# Nanobody variants against a Marinobacterium stanieri chemotaxis signal transduction protein

Target, the chemotaxis signal transduction protein: MDDLNSTLNRVLMADTDEQANTAEAIRHGFSINAWNFLLQADTHCEVATQQSICPIPGCSSWFSGFINHRGNVVPIYDLGVFLEPEAVKARSKGNTWFLLLGSHPDTAGFIIDQLPSILVDPSMSSEENPEVTPTALKDFIISTWNHNNRIWLEINHKALLEHFKAHTLFNKQQ

Starting nanobody, numbered sequentially along the chain: QVQLVETGGGLVQPGGSLRLSCTASGFDFSRYGMTWYRQAPGKQRELVAVIIASGSEANYTDSVRGRFTISRDNTKNMVYLQMNSLKPEDTAVYYCNVQSLNSWGQGTQVTVSS

This is the structural model for those sequences.
Amino acid sequence: MDDLNSTLNRVLMADTDEQANTAEAIRHGFSINAWNFLLQADTHCEVATQQSICPIPGCSSWFSGFINHRGNVVPIYDLGVFLEPEAVKARSKGNTWFLLLGSHPDTAGFIIDQLPSILVDPSMSSEENPEVTPTALKDFIISTWNHNNRIWLEINHKALLEHFKAHTLFNKQQ
Amino acid sequence: QVQLVETGGGLVQPGGSLRLSCTASGFDFSRYGMTWYRQAPGKQRELVAVIIASGSEANYTDSVRGRFTISRDNTKNMVYLQMNSLKPEDTAVYYCNVQSLNSWGQGTQVTVSS
């Protein structure tokens, strides 16, 4: 079956179908606003589109709700809202993808508005705590990398997703 | 320096055809998939078509499936969008994009009007 999601995920794999040399380090990243985040090596990820989010009342603004992915309920988080809660929320889903991380039953996702990036042989930076690091994510950044004249913040997505899971519901106090 | 230059836009009547081209430079073109997007006035930019690095697999958003064809020539660092059976709803600025570099050209205007 040649659907849009299948082809998008093959694009995410770059040219792996035809490359025999595996000496190069292939990493995946994603961008939220002005920030570029690098996934840890060997992280399973998948791109999905064409799915409606089922919102849940009484949850934090950065929790968008759930999608149905291959028969499983997958939580979706809006990292852009988490990082910039004062910004106007995106209203349209016409160009919305979901970056899905992890394996069932623990799969969770981020809203992205650009396809994930493929980084070939990125370089770890010796610079510690670059100015671009968002304060809200300081405890979730593992290291800093450089690729194509951009700074990429390696993110501990598992720790971040556990943090989101623990804080999805509003506190009941007003 | 990554550069993407779209050409081939213009004014066409409904039912007509246009072929868009995108010239890519500044990166190893044959290693990356390529994507066409479009943005109509007052709307968000939307995905139109995607092609894998080898060119052997492509896919489309539902509104253009069967009418548009994406292709690439890795020897010339070019990606194309053949647009047939054009409708007024296809009026937009069309952009090519290399997935891993989040890099955009200036776009090319396509206008479908009587």

All structures and binding outcomes here come from computational prediction, and none has been measured.

1. S54F, in the binder's CDR2, is predicted to be very harmful. Ser54 only grazes the target's Glu18, and with phenylalanine in its place the nanobody can no longer be positioned reliably. A large, nonpolar ring may be a poor neighbour for that acidic side chain, though so slight an original contact explains little. The starting design remains the incumbent.

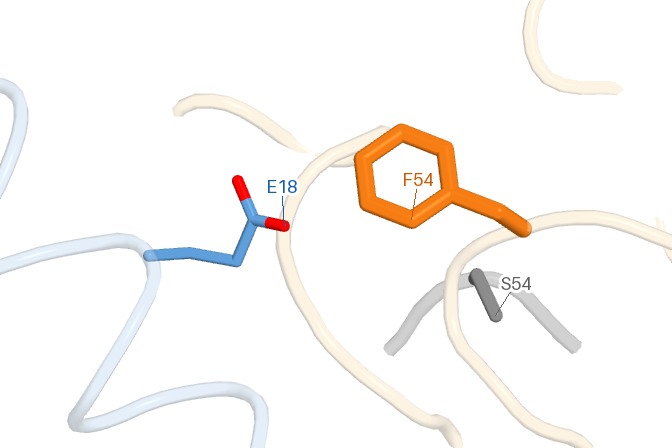
S54F beside the target's Glu18, with the old side chain in gray, the new one in orange and target residues in blue. Only one of the repeated predictions is pictured each time, with dashes for its possible hydrogen bonds; only those that persist from model to model count as bonds in the text.

2. With G33N, in CDR1, the modelled interaction gets much weaker. Gly33 lies just within reach of the target's Val11, on a helix, and the asparagine variant has no dependable bound structure. Glycine has no side chain and allows unusual backbone angles, so the swap probably costs either room or a loop shape that the binder needs.

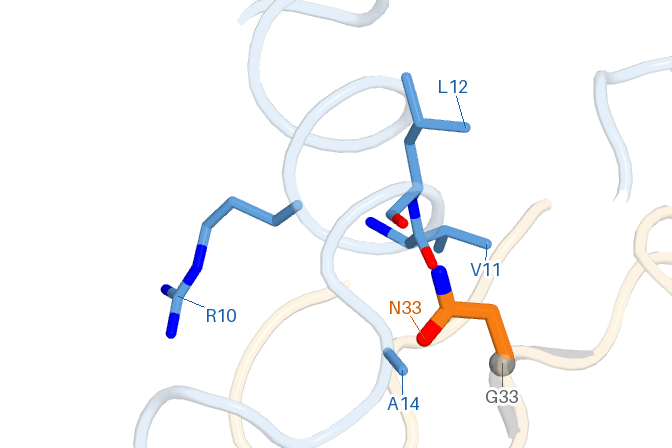
G33N, laid onto the earlier design's pose, with the target's Arg10, Val11, Leu12 and Ala14.

3. The CDR2 swap E57H is predicted to be harmful. Glu57 forms a salt bridge with the target's Arg10, hydrogen-bonds to its Thr7 and rests against both. Histidine can form hydrogen bonds but has no negative charge to offer the arginine, which may be why this variant's placement is uncertain.

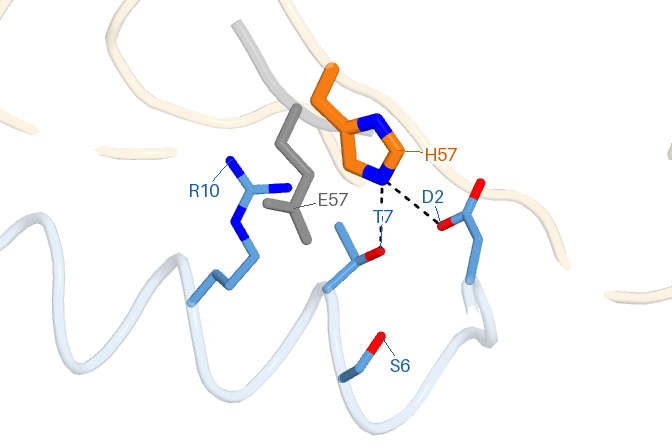
E57H with the target's Asp2, Ser6, Thr7 and Arg10.

4. S100Q, in CDR3, weakens the modelled interaction. Ser100 sits against the target's Ile118, a strand residue, while the glutamine variant finds no convincing way to dock. Both side chains are polar, so the extra length of glutamine is the likelier problem.

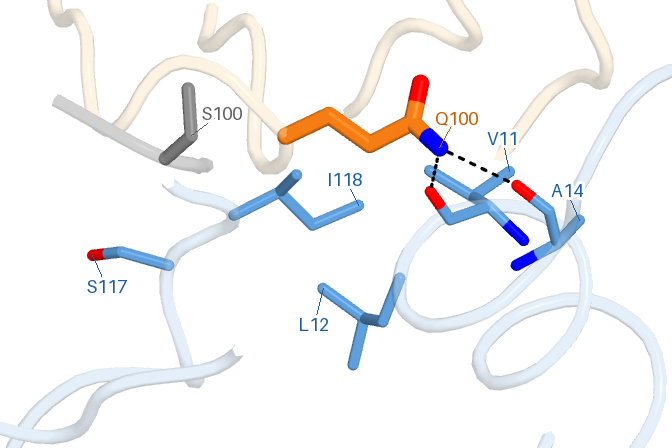
S100Q with the target's Val11, Leu12, Ala14, Ser117 and Ile118.

5. Swapping isoleucine for leucine in CDR2, I52L, makes the modelled interaction far weaker. Ile52 leans on the target's Arg10, and no reliable complex emerges with leucine. The two residues differ mainly in where the side chain branches, which could matter for the shape of CDR2, but the contact alone does not account for so large a loss.

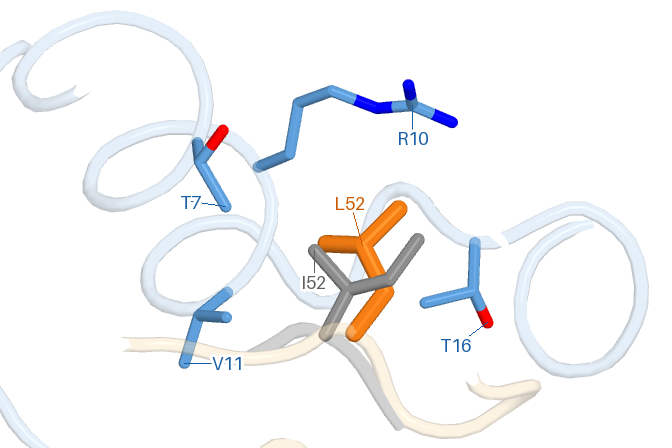
I52L with the target's Thr7, Arg10, Val11 and Thr16.

6. G33S, in CDR1, is predicted to do harm. Glycine's faint contact with the target's Val11 gives way to a complex whose arrangement is unclear. The penalty is smaller than with asparagine, which fits a tight spot where even a small side chain is unwelcome and a larger one more so.

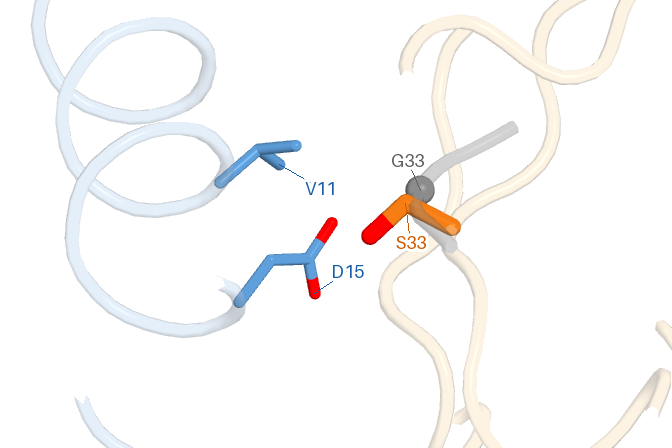
G33S with the target's Val11 and Asp15.

7. R31K, also in CDR1, is predicted to be very helpful. Arg31 forms a salt bridge with the target's Glu24, whereas Lys31 only brushes its Ala14, Asp15 and Glu18. Elsewhere, the binder's Tyr32 and Ser100 come to rest against the target's Asp15, and the binder's Gln99 loses contact with the target's Val11. Lysine keeps the positive charge that suits this acidic patch, and giving up the link to Glu24 may let the loops settle around Asp15. This variant becomes the incumbent.

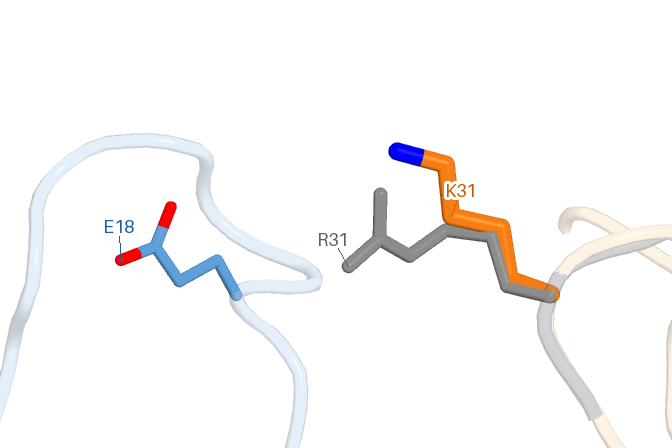
R31K near the target's Glu18, with the old binder laid onto the new pose.

8. The modelled interaction gets much weaker with Y32D, at the next position in CDR1. Tyr32 lies against the target's Asp15, and the aspartate variant cannot be placed with confidence. The swap removes a broad contact surface and brings a negative charge toward an acidic residue, so repulsion is a plausible cause.

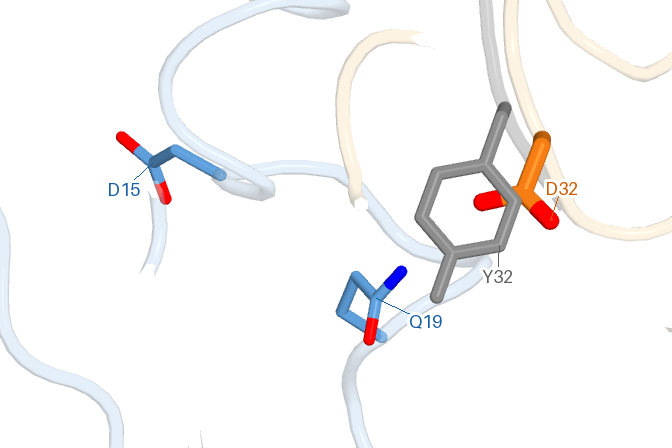
Y32D with the target's Asp15 and Gln19.

9. V50S, in CDR2, is predicted to be strongly harmful. Val50 nestles against Thr7 and Leu8 on the target's helix, but with serine the binding geometry is unresolved. A small hydroxyl side chain probably cannot replace the nonpolar surface that valine presents to the leucine.

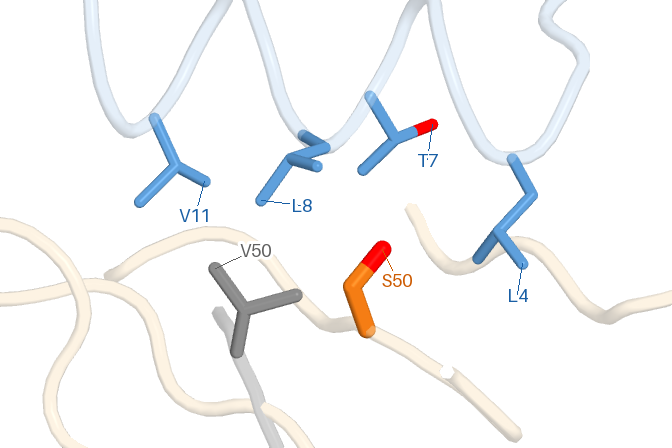
V50S with the target's Leu4, Thr7, Leu8 and Val11.

10. E57Y, in CDR2, greatly weakens the modelled interaction. Tyr57 still touches the target's Arg10 and makes a hydrogen bond to its Asp2, but glutamate's salt bridge to Arg10 and hydrogen bond to Thr7 are gone. The nanobody shifts: its Gln44, Leu47 and Val50 lose their contacts with the target's Asn95, Trp97 and Leu8 respectively, while its Asn102 gains packing against the target's Gln114. As with histidine, the missing negative charge is a likely cause.

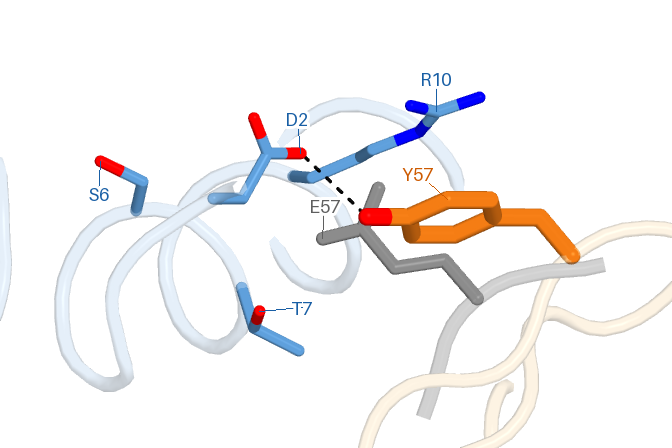
E57Y with the target's Asp2, Ser6, Thr7 and Arg10.

11. For V50H, in CDR2, the predicted effect is very harmful. Valine's fit against the target's Thr7 and Leu8 is replaced by no trustworthy docking arrangement. Histidine is larger than valine and serine is smaller, but both are more polar, suggesting that this position needs a compact hydrophobic side chain.

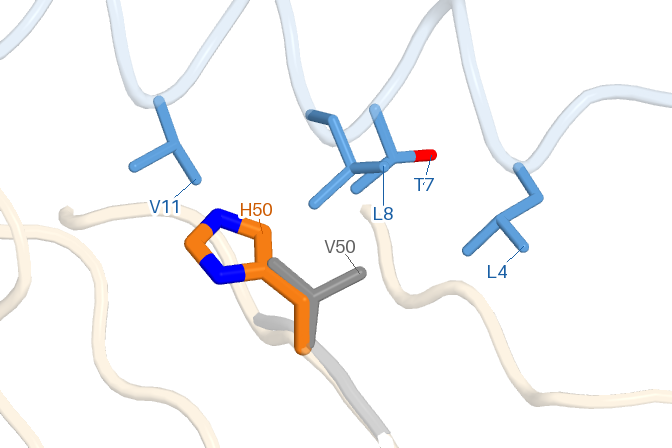
V50H, laid onto the earlier design's pose, with the target's Leu4, Thr7, Leu8 and Val11.

12. With Y32L, in CDR1, the modelled interaction gets stronger. Leu32 keeps tyrosine's contact with the target's Asp15 and also reaches its Glu18. The binder's Thr61 picks up the target's Gln50, while the binder's Ile52 leaves the target's Arg10. Taken with the aspartate result, this suggests that position 32 suits an uncharged side chain that can lie along the acidic residues, with no need for an aromatic ring. The swap joins R31K in the new incumbent.

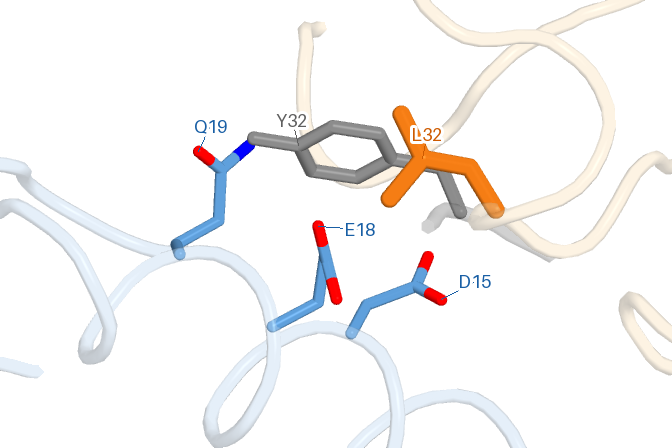
Y32L with the target's Asp15, Glu18 and Gln19.

13. S100V, in CDR3, is predicted to be highly harmful. In the incumbent, Ser100 touches and hydrogen-bonds to the target's Asp15. Valine has no hydroxyl and meets the target's Ile118 instead. CDR1 loosens too: Lys31 loses the target's Glu18, Leu32 loses its Asp15, and the Gly33 backbone gives up a hydrogen bond to that same aspartate. The binder's Ile52 regains the target's Arg10, apparently without compensating. Since glutamine also fares poorly, position 100 seems to need a side chain that is both small and polar.

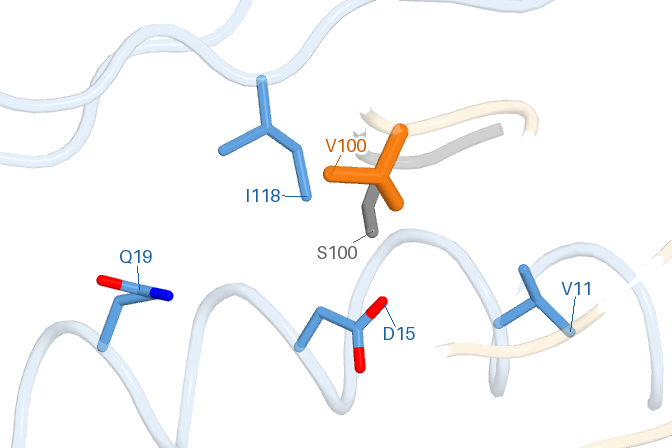
S100V with the target's Val11, Asp15, Gln19 and Ile118.

14. Pairing E57Y in CDR2 with Q99Y in CDR3 makes the modelled interaction much weaker. Tyr57 merely rests on the target's Thr7, without glutamate's hydrogen bond there or its salt bridge to Arg10. Tyr99 extends glutamine's contact with the target's Leu115 to Leu8, Val11 and Leu12. The nanobody shifts, its Gly33 and Ser100 lose their hydrogen bonds to the target's Asp15, and its Thr61 parts from the target's Gln50. E57Y alone is very harmful in an earlier design's prediction and could explain the loss, so the effect of Q99Y remains unknown.

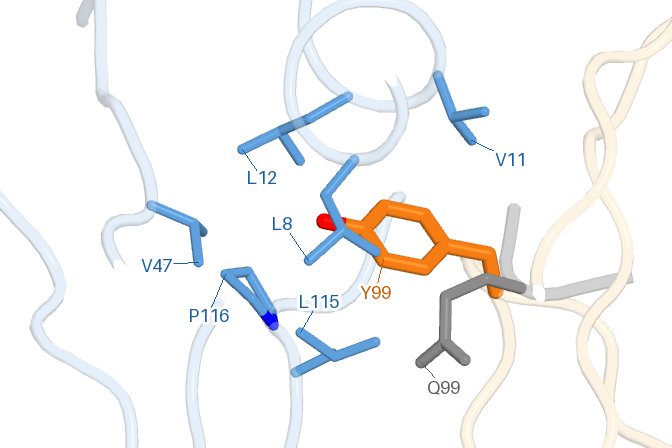
Q99Y with the target's Leu8, Val11, Leu12, Val47, Leu115 and Pro116.

15. L101I, in CDR3, is predicted to be harmless, leaving the modelled interaction about the same. Leu101 only skims the target's Gln19, and Ile101 has no consistent contact with the target. The position appears peripheral enough to accept either shape. With no clear gain, the incumbent keeps leucine.

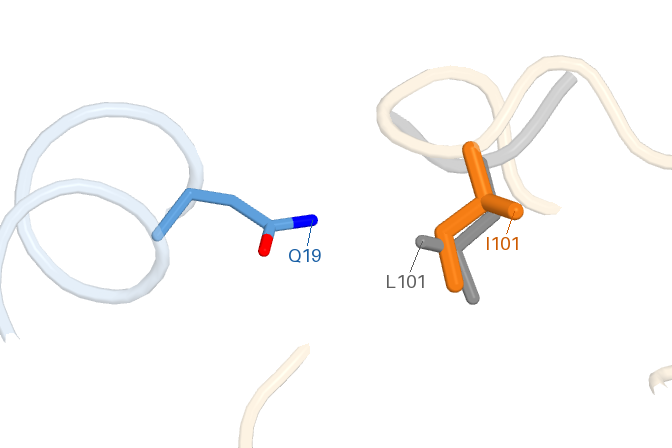
L101I with the target's Gln19.

16. The modelled interaction becomes far weaker with E57N, in CDR2. Glu57 holds the target's Thr7 and Arg10, despite sitting near the like charge of its Asp2, and the asparagine variant has no well-defined binding mode. A shorter, neutral side chain should relieve that repulsion, but the lost reach and salt bridge seem to matter more.

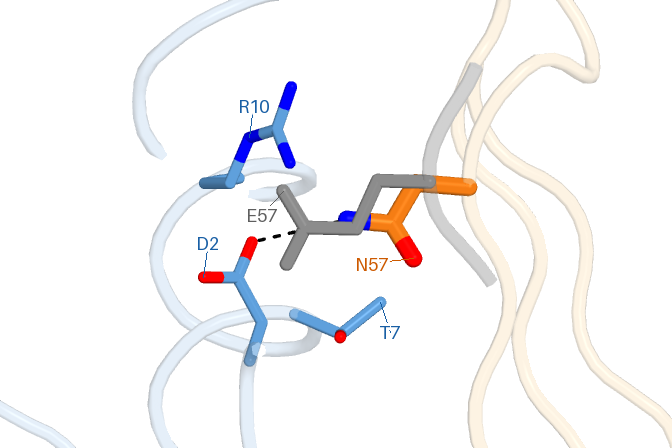
E57N with the target's Asp2, Thr7 and Arg10.

17. Q99L and L101R, made together in CDR3, are predicted to be helpful. Where Gln99 touches the target's Leu115, Leu99 fits against its Val11, Leu12 and Ile118 and forms a backbone-to-backbone hydrogen bond with Ile118. Arg101 makes no lasting contact, losing leucine's slight one with the target's Gln19. The binder's Val50 gains the target's Val11, and the binder's Ser100 moves its hydrogen bond from the target's Asp15 to Gln19. Leucine is a natural match for this hydrophobic patch between helix and strand, but neither swap is tested alone, so the gain belongs to the pair. Both enter the incumbent.

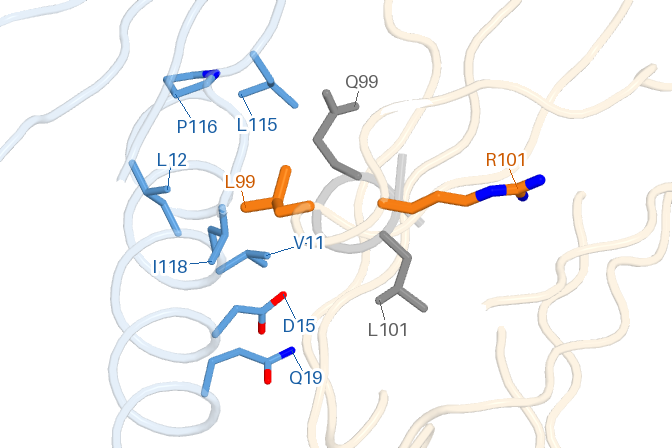
Q99L and L101R with the target's Val11, Leu12, Asp15, Gln19, Leu115, Pro116 and Ile118.

18. E57Q, in CDR2, is predicted to be harmful. Gln57 hydrogen-bonds to the target's Arg10 in place of the salt bridge and no longer engages its Thr7. The binder's Asn59 gains packing against the target's Asp3, but its Val50 loses the target's Val11, and its Leu99 loses both packing and the backbone bond with the target's Ile118. Glutamine is almost the same shape as glutamate, making this the clearest sign that the charge itself matters. The incumbent keeps Glu57.

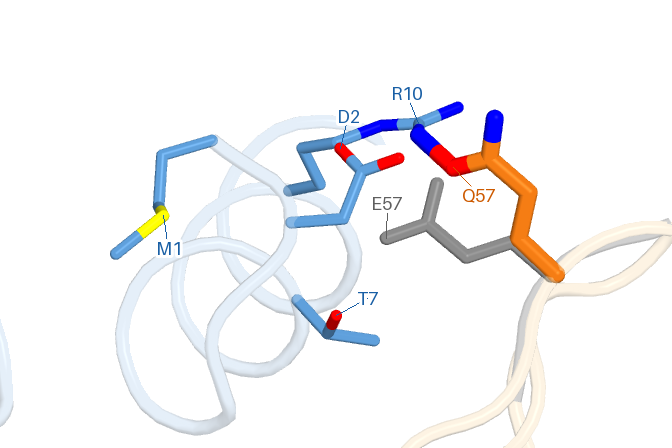
E57Q with the target's Met1, Asp2, Thr7 and Arg10.

The best design overall carries R31K, Y32L, Q99L and L101R. Its modelled interaction is much stronger than that of the starting nanobody, and its interface is predicted with confidence.

Final nanobody: QVQLVETGGGLVQPGGSLRLSCTASGFDFSKLGMTWYRQAPGKQRELVAVIIASGSEANYTDSVRGRFTISRDNTKNMVYLQMNSLKPEDTAVYYCNVLSRNSWGQGTQVTVSS

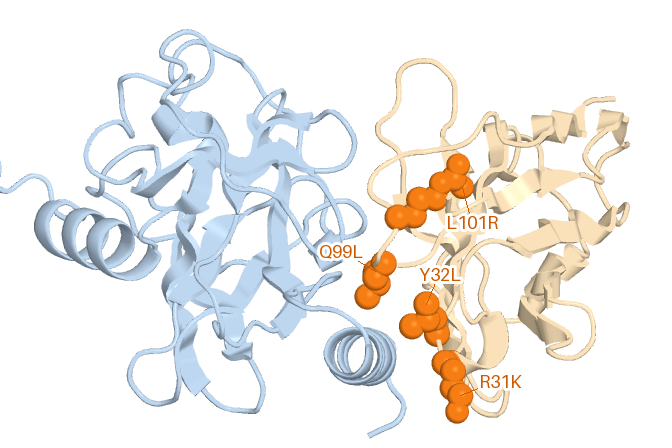
The whole final complex, with the target in pale blue, the binder in pale orange and the side chains that differ from the start as orange spheres.

Against this target, the predictions favor a binder that follows the helical surface from Leu4 to Gln19 and matches its changing chemistry. At the Thr7 and Arg10 end, they favor glutamate at binder position 57, which hydrogen-bonds to the threonine and pairs with the arginine. The binder's Asn59 adds hydrogen bonds to the target's Thr7 and to the backbone of its Asp2 and Asp3.

The nonpolar middle suits aliphatic side chains. The binder's framework Leu47 covers the target's Leu4, Leu8 and Trp97, and its Val50 covers the target's Thr7, Leu8 and Val11. Its Leu99, favored together with Arg101, spans the target's Val11, Leu12 and Ile118. Nearby, the binder's Asn102 meets the target's Ser117 and Trp152, although Asn102, like Leu47 and Asn59, is never varied.

Around the target's Asp15, Glu18 and Gln19, the predictions favor lysine over arginine at binder position 31, leucine at 32, glycine at 33 with its backbone bonded to Asp15, and a small polar serine at 100. They weigh against a side chain at 33, a negative charge at 32, polar residues at 50, loss of the charge at 57, and a longer or nonpolar residue at 100. They also favor keeping the binder's Ile52 and Ser54, whose sensitivity the contacts do not explain.